A small protein surface that mixes exposed hydrocarbon, backbone polar groups and charges of both signs poses a hard chemical problem. A binder must cover the greasy patches while supplying partners for the polar groups it takes away from water. Here the surface belongs to a DUF4325 domain-containing protein from Budvicia aquatica, possibly a single domain of it, and the binder is an antibody Fv. All the structures and outcomes that follow are model predictions, and none has been checked by experiment.

Target sequence: MINILLKNFSNTPFGRWSSDGPDNGERFRKEILLPAFKNSDEDILLDLRGISIGIGSSFLEESIGGLIRKEYIAKDEVKKRLVVEADLSFYKNLVDNLINKATPQN

Starting design: VH: EVQLVQSGPEVKKPGASIKVSCRASGYTFTNYLITWVRQAPGQGLEWMGWILVKNGNTNSAQKFQGRVTMTTDTSTSTAYMEVRSLRSDDTAVYYCARLPQYFTTSNNEIYWGQGTLVTVSS VL: DIVMTQSPLSLPVTLGQPASISCRSSRGHDNPKLDRLLNWFQQRPGQSPRRLIHNLDKRDSGVPDRFSGSGSRTDFTLKISRVEAEDVGVYYCMQEVHFPPTFGQGTKVEIK

Backbone model:
């Protein structure tokens, strides 16, 4: 299992793109999440704990939902391999909903 | 060859501080975490925290927050761990270790320093 | 912090015989995939720690196949199928399910 702690990427993850700030969801997806999915077939723990200011739905949708929409990782592969841990069950539910709604972008 | 070479043993009095160094070689220093673990004499291993060299972000166990500072100097490829307000129960061997930011099938190795004995006595 | 309790704390063994070390977590979890976030470390006398097993049952590079890990939820086991003289040392489990990572108190393996 590959263990990814979001706090190692940033104490203040925010937004979707570089126009929103340096620690955005697109960067987290491209630099951290996508390589984890592509370079191994192992399950991936995404650990969201320890972000005191909270995590925006835009960040999570661009980073995780973007795996399906923009990187074309199969939805069933993301559901199977991605395990989320968080301080609040709200974030686990939010991620489940984001994955369910995401569809490949034309 | 990956190597982590730590500073030598030290004896300190209670209330002093200690700064242990960990010089890294044989890899790209900024691509990894440096983790600190200690071991009191005759006792088990205790995880203290780690520093992400690329950006200086740290994560430490709550018991060490407020007394322990982890830093790096990328120009010398050296990590530092400082314990302030030393007590006799801080007597331990302190280890540094190199860890990947995240583990993969191709990047899963841990390399350890030789350890640094810090003795705190009056 | 999660407490990892090892048993036994001292394990005298005869060369060539099997050894088994237990590790129990103070906290369970709902997702069986998280069972894989359990590691085993060895510390030979006078040496730095060495990881033997990562991801529950995967041996690190250069670790002999006589070492195996297993377990689920709160109960984990390291087995040595045939103890060699070089296996003398202290063995630690470590969990990574909950931050911070925590070690068990250690099991000292020694030859009778």
């Amino acid at each position: 299992m590959i263990n990814i702690l979001l706090k190692n990427f940033s104490n203040t993850p925010f937004g979707r793109w570089s126009s929103d700030g340096p620690d955005n969801g697109e960067r987290f997806r491209k630099e951290i999440l996508l390589p984890a999915f592509k370079n191994s077939d192992e399950d991936i723990l995404l650990d969201l704990r320890g972000i005191s200011i909270g995590i925006g739905s835009s960040f999570l949708e661009e980073s995780i939902g973007g795996l399906i929409r923009k990187e074309y990782i199969a939805k069933d592969e993301v559901k199977k391999r991605l395990v989320v841990e968080a301080d609040l069950s709200f974030y686990k539910n939010l991620v489940d909903n984001l994955i369910n709604k995401a569809t490949p972008q034309n | 060859e990956v190597q982590l070479v730590q500073s030598g043993p030290e004896v300190k009095k209670p209330g002093a501080s200690i700064k242990v160094s960990c010089r890294a070689s044989g890899y790209t220093f900024t691509n990894y975490l440096i983790t600190w673990v200690r071991q009191a004499p005759g006792q088990g291993l205790e995880w203290m925290g780690w520093i992400l060299v690329k950006n200086g972000n740290t994560n430490s166990a709550q018991k060490f927050q407020g007394r322990v500072t982890m830093t790096t100097d990328t120009s010398t490829s050296t990590a530092y761990m400082e314990v302030r307000s030393l007590r006799s129960d801080d007597t331990a061997v302190y280890y540094c270790a190199r860890l990947p930011q995240y583990f993969t099938t191709s990047n899963n190795e841990i390399y350890w320093g030789q350890g640094t004995l810090v003795t705190v006595s009056s | 912090d999660i407490v990892m309790t090892q048993s036994p704390l001292s394990l005298p063994v005869t060369l060539g015989q099997p050894a088994s070390i237990s590790c129990r977590s103070s906290r369970g979890h709902d997702n069986p995939k998280l069972d894989r976030l359990l590691n085993w470390f060895q510390q030979r006398p006078g040496q730095s720690p060495r990881r033997l097993i990562h991801n529950l049952d995967k041996r690190d590079s250069g670790v002999p196949d006589r070492f195996s890990g297993s377990g689920s939820r709160t109960d984990f086991t390291l087995k040595i199928s045939r103890v060699e003289a070089e296996d003398v040392g202290v063995y630690y489990c470590m969990q990574e399910v909950h931050f911070p990572p925590t070690f068990g108190q250690g099991t000292k393996v020694e030859i009778k």

Residues are numbered sequentially along each chain, without an antibody numbering scheme. At the start, heavy-chain CDR-H2 meets target K7 and N8, while heavy-chain Y102 lies against target I2, I4 and I32. Light-chain CDR-L1 covers target M1, L45 and V83, with light-chain K33 forming a salt bridge to target D43. CDR-L2 hydrogen-bonds to the backbone of target M1, and CDR-L3 to target R49. Each candidate is made from the running best and compared with it.

The first candidate combines heavy-chain T105N with light-chain R36Y and F99Y, and it ranks worse. All the original residues sit at the fringe: heavy-chain T105 near the target's N39, S40 and E42, light-chain R36 near target M1, and light-chain F99 near target R49. The model cannot place the edited antibody reliably, and these faint contacts do not explain why.

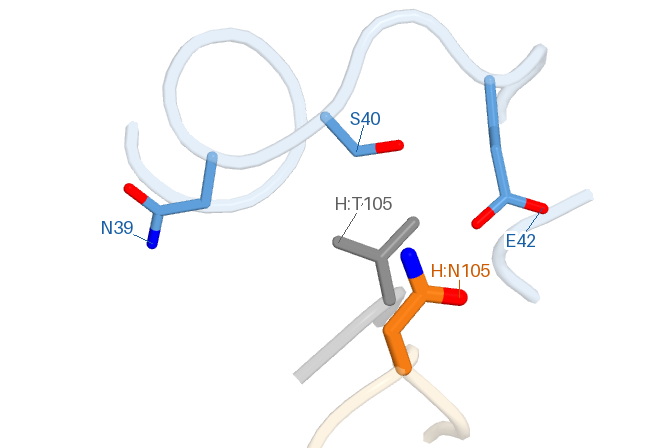
Heavy-chain T105N near target N39, S40 and E42, with the old side chain in gray, the new one in orange and target residues in blue. These views use one predicted model apiece and draw its polar contacts as dashes; the text counts only contacts that most of the models share.

Heavy-chain F103W, together with light-chain L34F and L37I, is predicted to bind worse. Heavy-chain F103 only grazes the target, but the light-chain leucines make real contact, L34 with target L45 and E85, and L37 with target M1 and L45. An aromatic ring or a shifted branch point could spoil that fit. No dependable binding geometry emerges, however, and the edits cannot be judged separately.

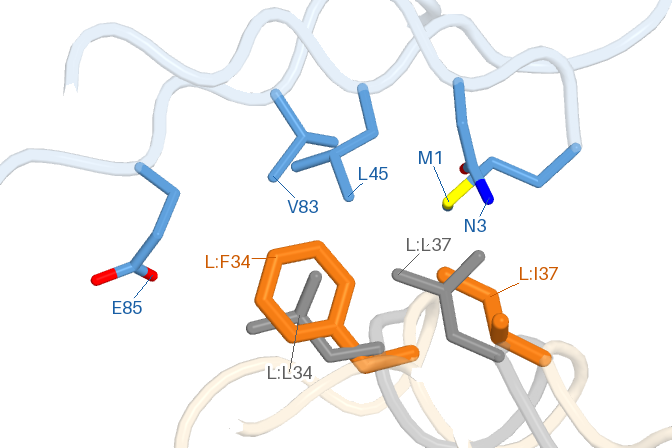
Light-chain L34F and L37I with target M1, N3, L45, V83 and E85.

The calculation disfavors the combination of heavy-chain N59G and F103L with light-chain V97T. Glycine removes the heavy-chain side chain that rests against target K7 and may loosen CDR-H2. Light-chain V97 bonds to target R49 through its backbone, which threonine could in principle still do. With the new complex uncertain, the loss at position 59 is only one possible cause.

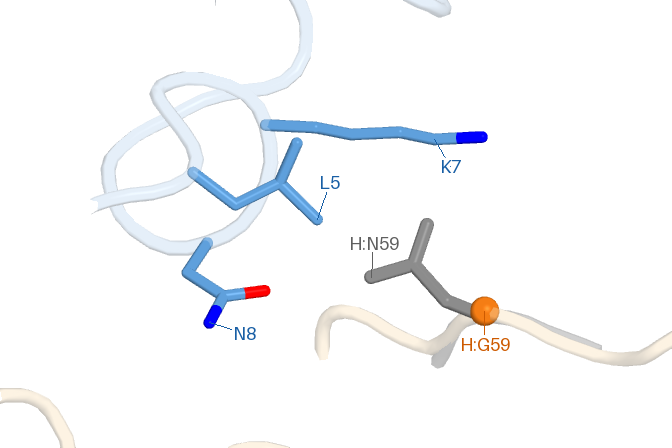
Heavy-chain N59G beside target L5, K7 and N8.

Heavy-chain N57Y, made alone, is expected to give a weaker binder. The asparagine lies in CDR-H2, lightly touching target K7, F9, S10 and N11, and the tyrosine version has no trustworthy placement. A large ring may be hard to accommodate beside this mostly polar stretch, so light contact need not mean spare room.

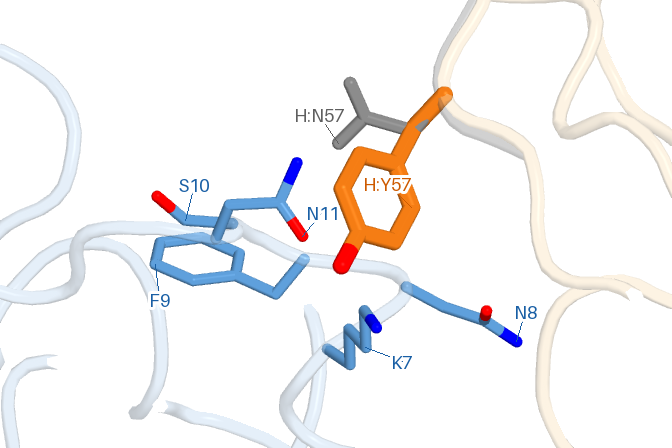
Heavy-chain N57Y laid onto the earlier design's pose, with target K7, N8, F9, S10 and N11.

Another single edit, heavy-chain N59R, also ranks worse. The asparagine's contact with target K7 gives way to a complex the model cannot settle. Arginine brings length and positive charge toward a lysine, so crowding or repulsion is plausible. Along with the earlier glycine candidate, this suggests that a modest, neutral side chain suits the position.

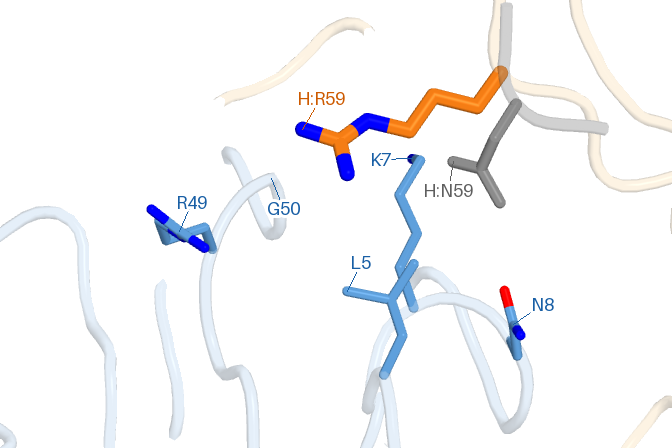
Heavy-chain N59R among target L5, K7, N8, R49 and G50.

With heavy-chain T105P, the antibody is predicted to bind better. Where threonine only brushed the target loop around S40, the proline ring now sits against S40 itself. Proline also restricts the backbone and may help hold CDR-H3 in a useful shape. Light-chain L37 loses its contact with target L45, but the net result is favorable, and this candidate becomes the running best.

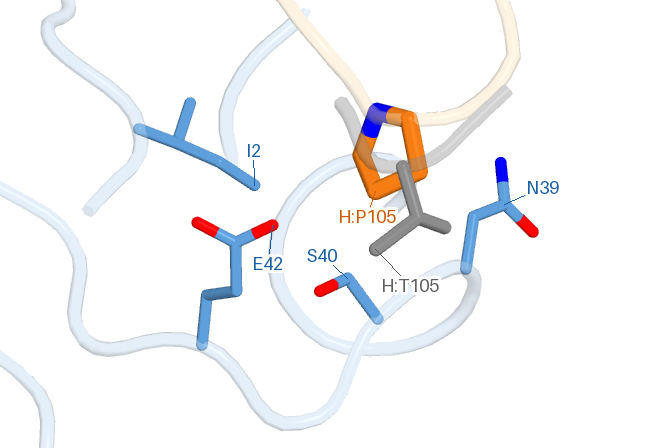
Heavy-chain T105P with target I2, N39, S40 and E42.

Light-chain N55Y ranks far worse. This CDR-L2 asparagine both touches target M1 and hydrogen-bonds to its backbone, and with tyrosine no reliable complex is found. A short amide can reach a backbone group at close range, whereas tyrosine carries its polar group at the far end of a bulky ring. That mismatch is a likely source of the penalty.

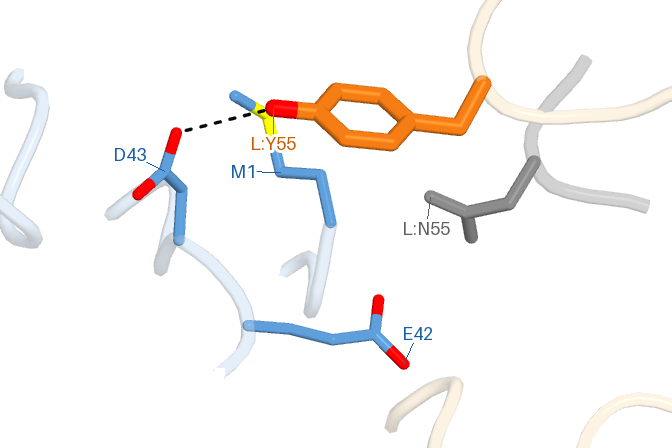
Light-chain N55Y near target M1, E42 and D43.

Heavy-chain L52K leaves the ranking about the same. In the running best the leucine has only a slight contact with target N8, and lysine likewise skims target N8 and F9 without finding a charged partner. Elsewhere, heavy-chain Y102 gains contact with target A36, while heavy-chain W50 loses its hydrogen bond to target N8. These shifts may offset each other, and the edit is not kept.

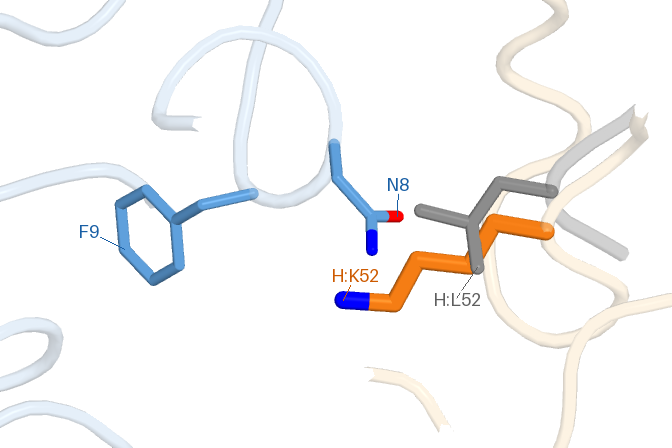
Heavy-chain L52K next to target N8 and F9.

A candidate carrying heavy-chain L52N with light-chain K33Y and N55M is expected to be a much weaker binder. Light-chain K33 normally lies against target M1, D43 and V83, pairs with the charge of D43 and hydrogen-bonds to the backbone of target K80. Tyrosine cannot form that salt bridge, and methionine at light-chain 55 lacks the amide that bonds to target M1. These look more costly than changing the loosely engaged heavy-chain L52, though the new arrangement is unresolved and no edit is isolated.

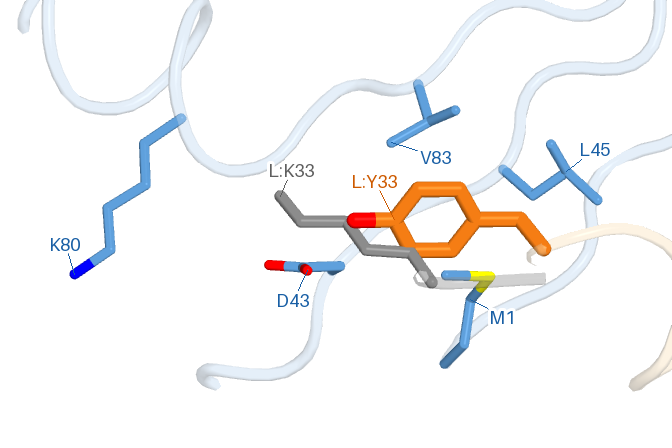
Light-chain K33Y with target M1, D43, L45, K80 and V83.

Heavy-chain L33V plus light-chain L34M and N55H is disfavored by the calculation. Locally, little seems amiss. The heavy-chain valine grazes target N8 as leucine did, the methionine keeps the contacts with target L45 and E85, and the histidine preserves the bond to target M1 while adding one to target N3. Light-chain H29 also gains a hydrogen bond to target E85. The losses lie elsewhere: heavy-chain W50 no longer bonds to target N8, heavy-chain N59 leaves target K7, and a salt bridge from light-chain K58 to target E42 disappears. Apparently, local gains can be outweighed by shifts across the interface.

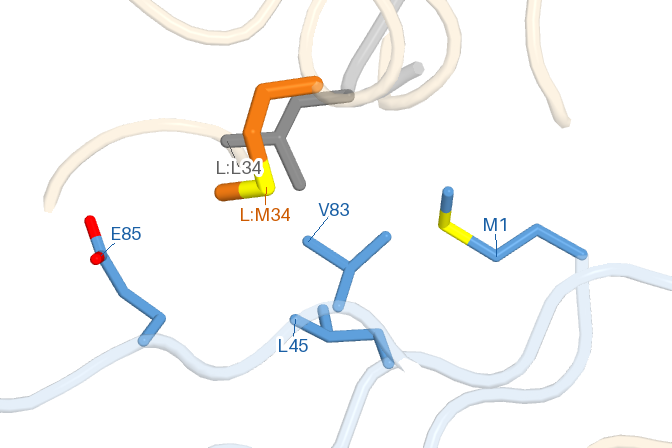
Light-chain L34M against target M1, L45, V83 and E85.

Heavy-chain L52V is predicted to bind far better. Although valine is smaller than leucine, it makes firm contact with target N8 where leucine had become marginal. Its short, beta-branched side chain may let CDR-H2 settle closer, a fit that neither the long lysine nor the polar asparagine would reproduce. This one visible change only partly explains so large a gain. The valine joins heavy-chain P105 in the running best.

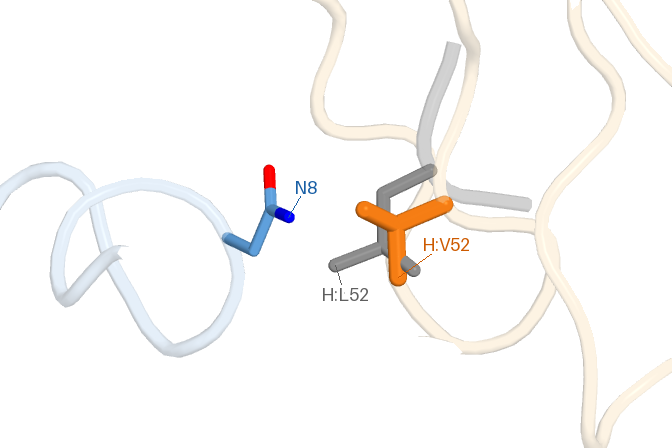
Heavy-chain L52V beside target N8.

The light-chain edits N31R, L34V and K58D together rank far worse. Aspartate replaces the lysine that pairs with target E42, setting like charges near each other. Valine shortens the side chain that reaches target L45 and E85, and arginine adds bulk where asparagine just meets target V83. Any of these could contribute, and the model offers no credible complex to distinguish them.

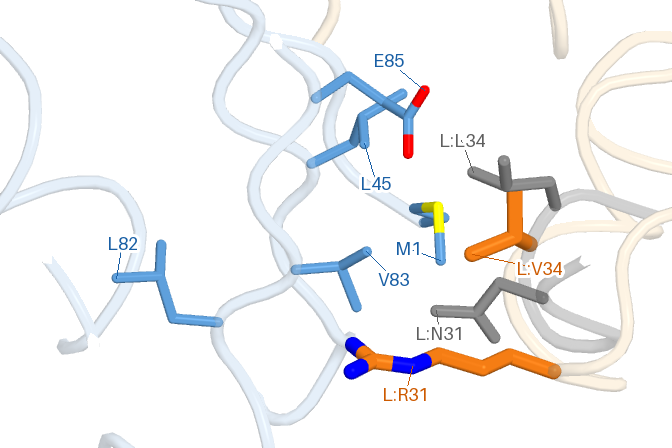
Light-chain L34V and N31R with target M1, L45, L82, V83 and E85.

The calculation strongly disfavors heavy-chain N55D. In the running best, this CDR-H2 asparagine hydrogen-bonds to the backbone of target N8 and F9, whereas aspartate makes only glancing contact with them. The side chains are nearly identical in shape, but a carboxylate cannot donate a hydrogen bond to a backbone carbonyl and is costly to remove from water. The amide chemistry therefore seems to be what counts.

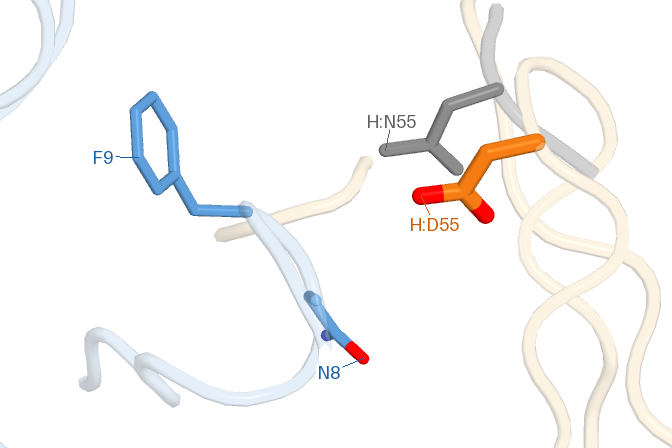
Heavy-chain N55D near target N8 and F9.

Heavy-chain T58I and F103W, with light-chain P101R, are expected to make a stronger binder. Phenylalanine scarcely reached target I2, but the broader tryptophan spreads over target M1, I2 and E42. Heavy-chain position 58 gains a backbone hydrogen bond to target K7, and the new light-chain arginine just reaches target N3. Light-chain N31 and F99 gain contacts with target V83 and L5, respectively, while heavy-chain W50 leaves target L5 and heavy-chain Y102 leaves target I2. All three edits enter the running best, with the credit undivided. F103W also appeared in a disfavored candidate, so its value may depend on the accompanying residues.

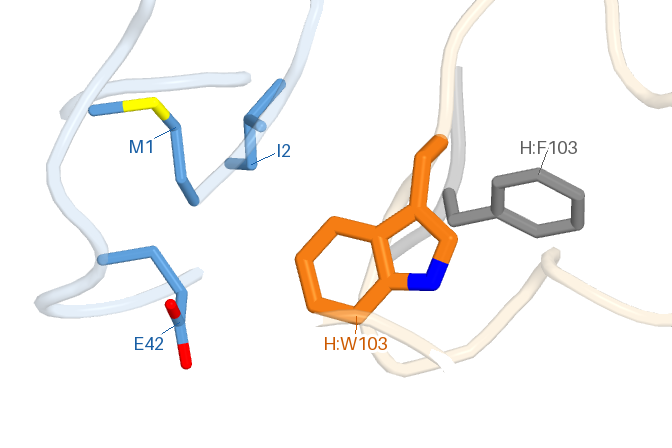
Heavy-chain F103W with target M1, I2 and E42.

Heavy-chain P105Y is predicted to bind about equally well. Tyrosine rests against target S40 as proline does, although heavy-chain W103 loses contact with target E42. Since either ring serves, covering S40 may matter more than the backbone restraint peculiar to proline. The running best keeps its proline.

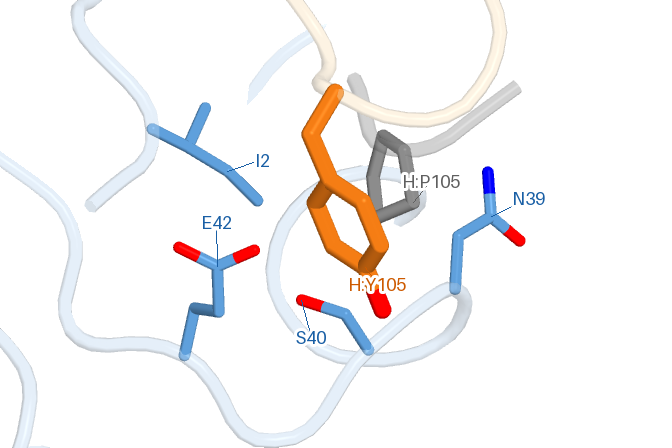
Heavy-chain P105Y with target I2, N39, S40 and E42.

The heavy-chain edits Q101P, W103N and S106R produce no appreciable change in rank. Position 101 goes from grazing target N8 to bonding with it through the backbone, while asparagine gives up the tryptophan's broad contact and only skirts target I2 and N3. Position 106 has no lasting target contact before or after, and light-chain L34 loses contact with target M1. The new bond may compensate for the lost surface, which suggests that tryptophan is not indispensable. These edits are not carried forward.

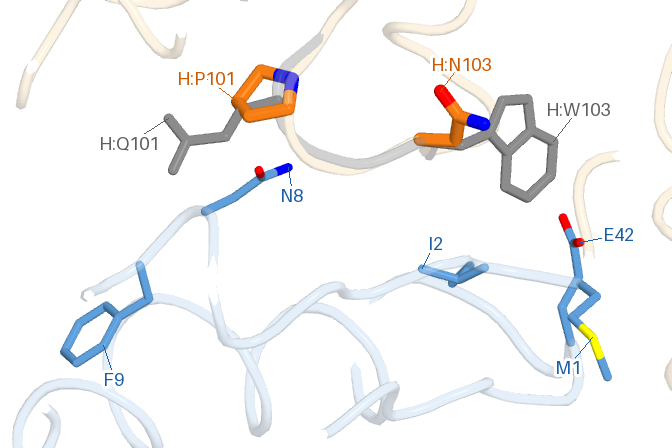
Heavy-chain W103N and Q101P with target M1, I2, N8, F9 and E42.

The best design overall thus carries heavy-chain L52V, T58I, F103W and T105P, along with light-chain P101R. It ranks far better than the start, and its interface is modelled with confidence.

Final design: VH: EVQLVQSGPEVKKPGASIKVSCRASGYTFTNYLITWVRQAPGQGLEWMGWIVVKNGNINSAQKFQGRVTMTTDTSTSTAYMEVRSLRSDDTAVYYCARLPQYWTPSNNEIYWGQGTLVTVSS VL: DIVMTQSPLSLPVTLGQPASISCRSSRGHDNPKLDRLLNWFQQRPGQSPRRLIHNLDKRDSGVPDRFSGSGSRTDFTLKISRVEAEDVGVYYCMQEVHFPRTFGQGTKVEIK

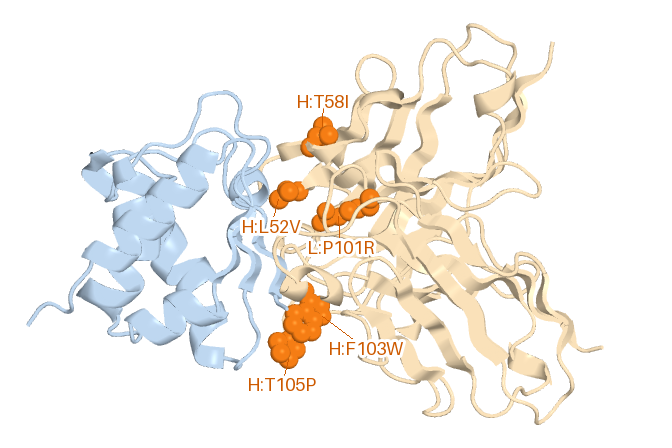
The whole final complex, with the target in pale blue, the binder in pale orange and side chains that differ from the start as orange spheres.

Against this target, the predictions favor a close, largely neutral CDR-H2 along target K7 to N11. That means valine at heavy-chain 52, an amide at 55, and the original asparagines at 57 and 59, with heavy-chain W50 bonding to target N8. In CDR-H3, heavy-chain Y102 covers target I32, and either proline or tyrosine at 105 covers target S40. Tryptophan at heavy-chain 103 fits over target M1 and I2, but is supported only in combination with other edits.

On the light chain, the favored designs keep lysines at 33 and 58 opposite target D43 and E42, leucines at 34 and 37 over the target's M1 and L45 patch, a compact hydrogen-bonding residue at 55, and the CDR-L3 bonds to target R49. The evidence for the lysines and leucines comes from contacts and combined edits. The clearest things to avoid are aspartate at heavy-chain 55, arginine at heavy-chain 59, and tyrosine at heavy-chain 57 or light-chain 55. The calculations favor tightening loose contacts while leaving the backbone hydrogen bonds and salt bridges intact.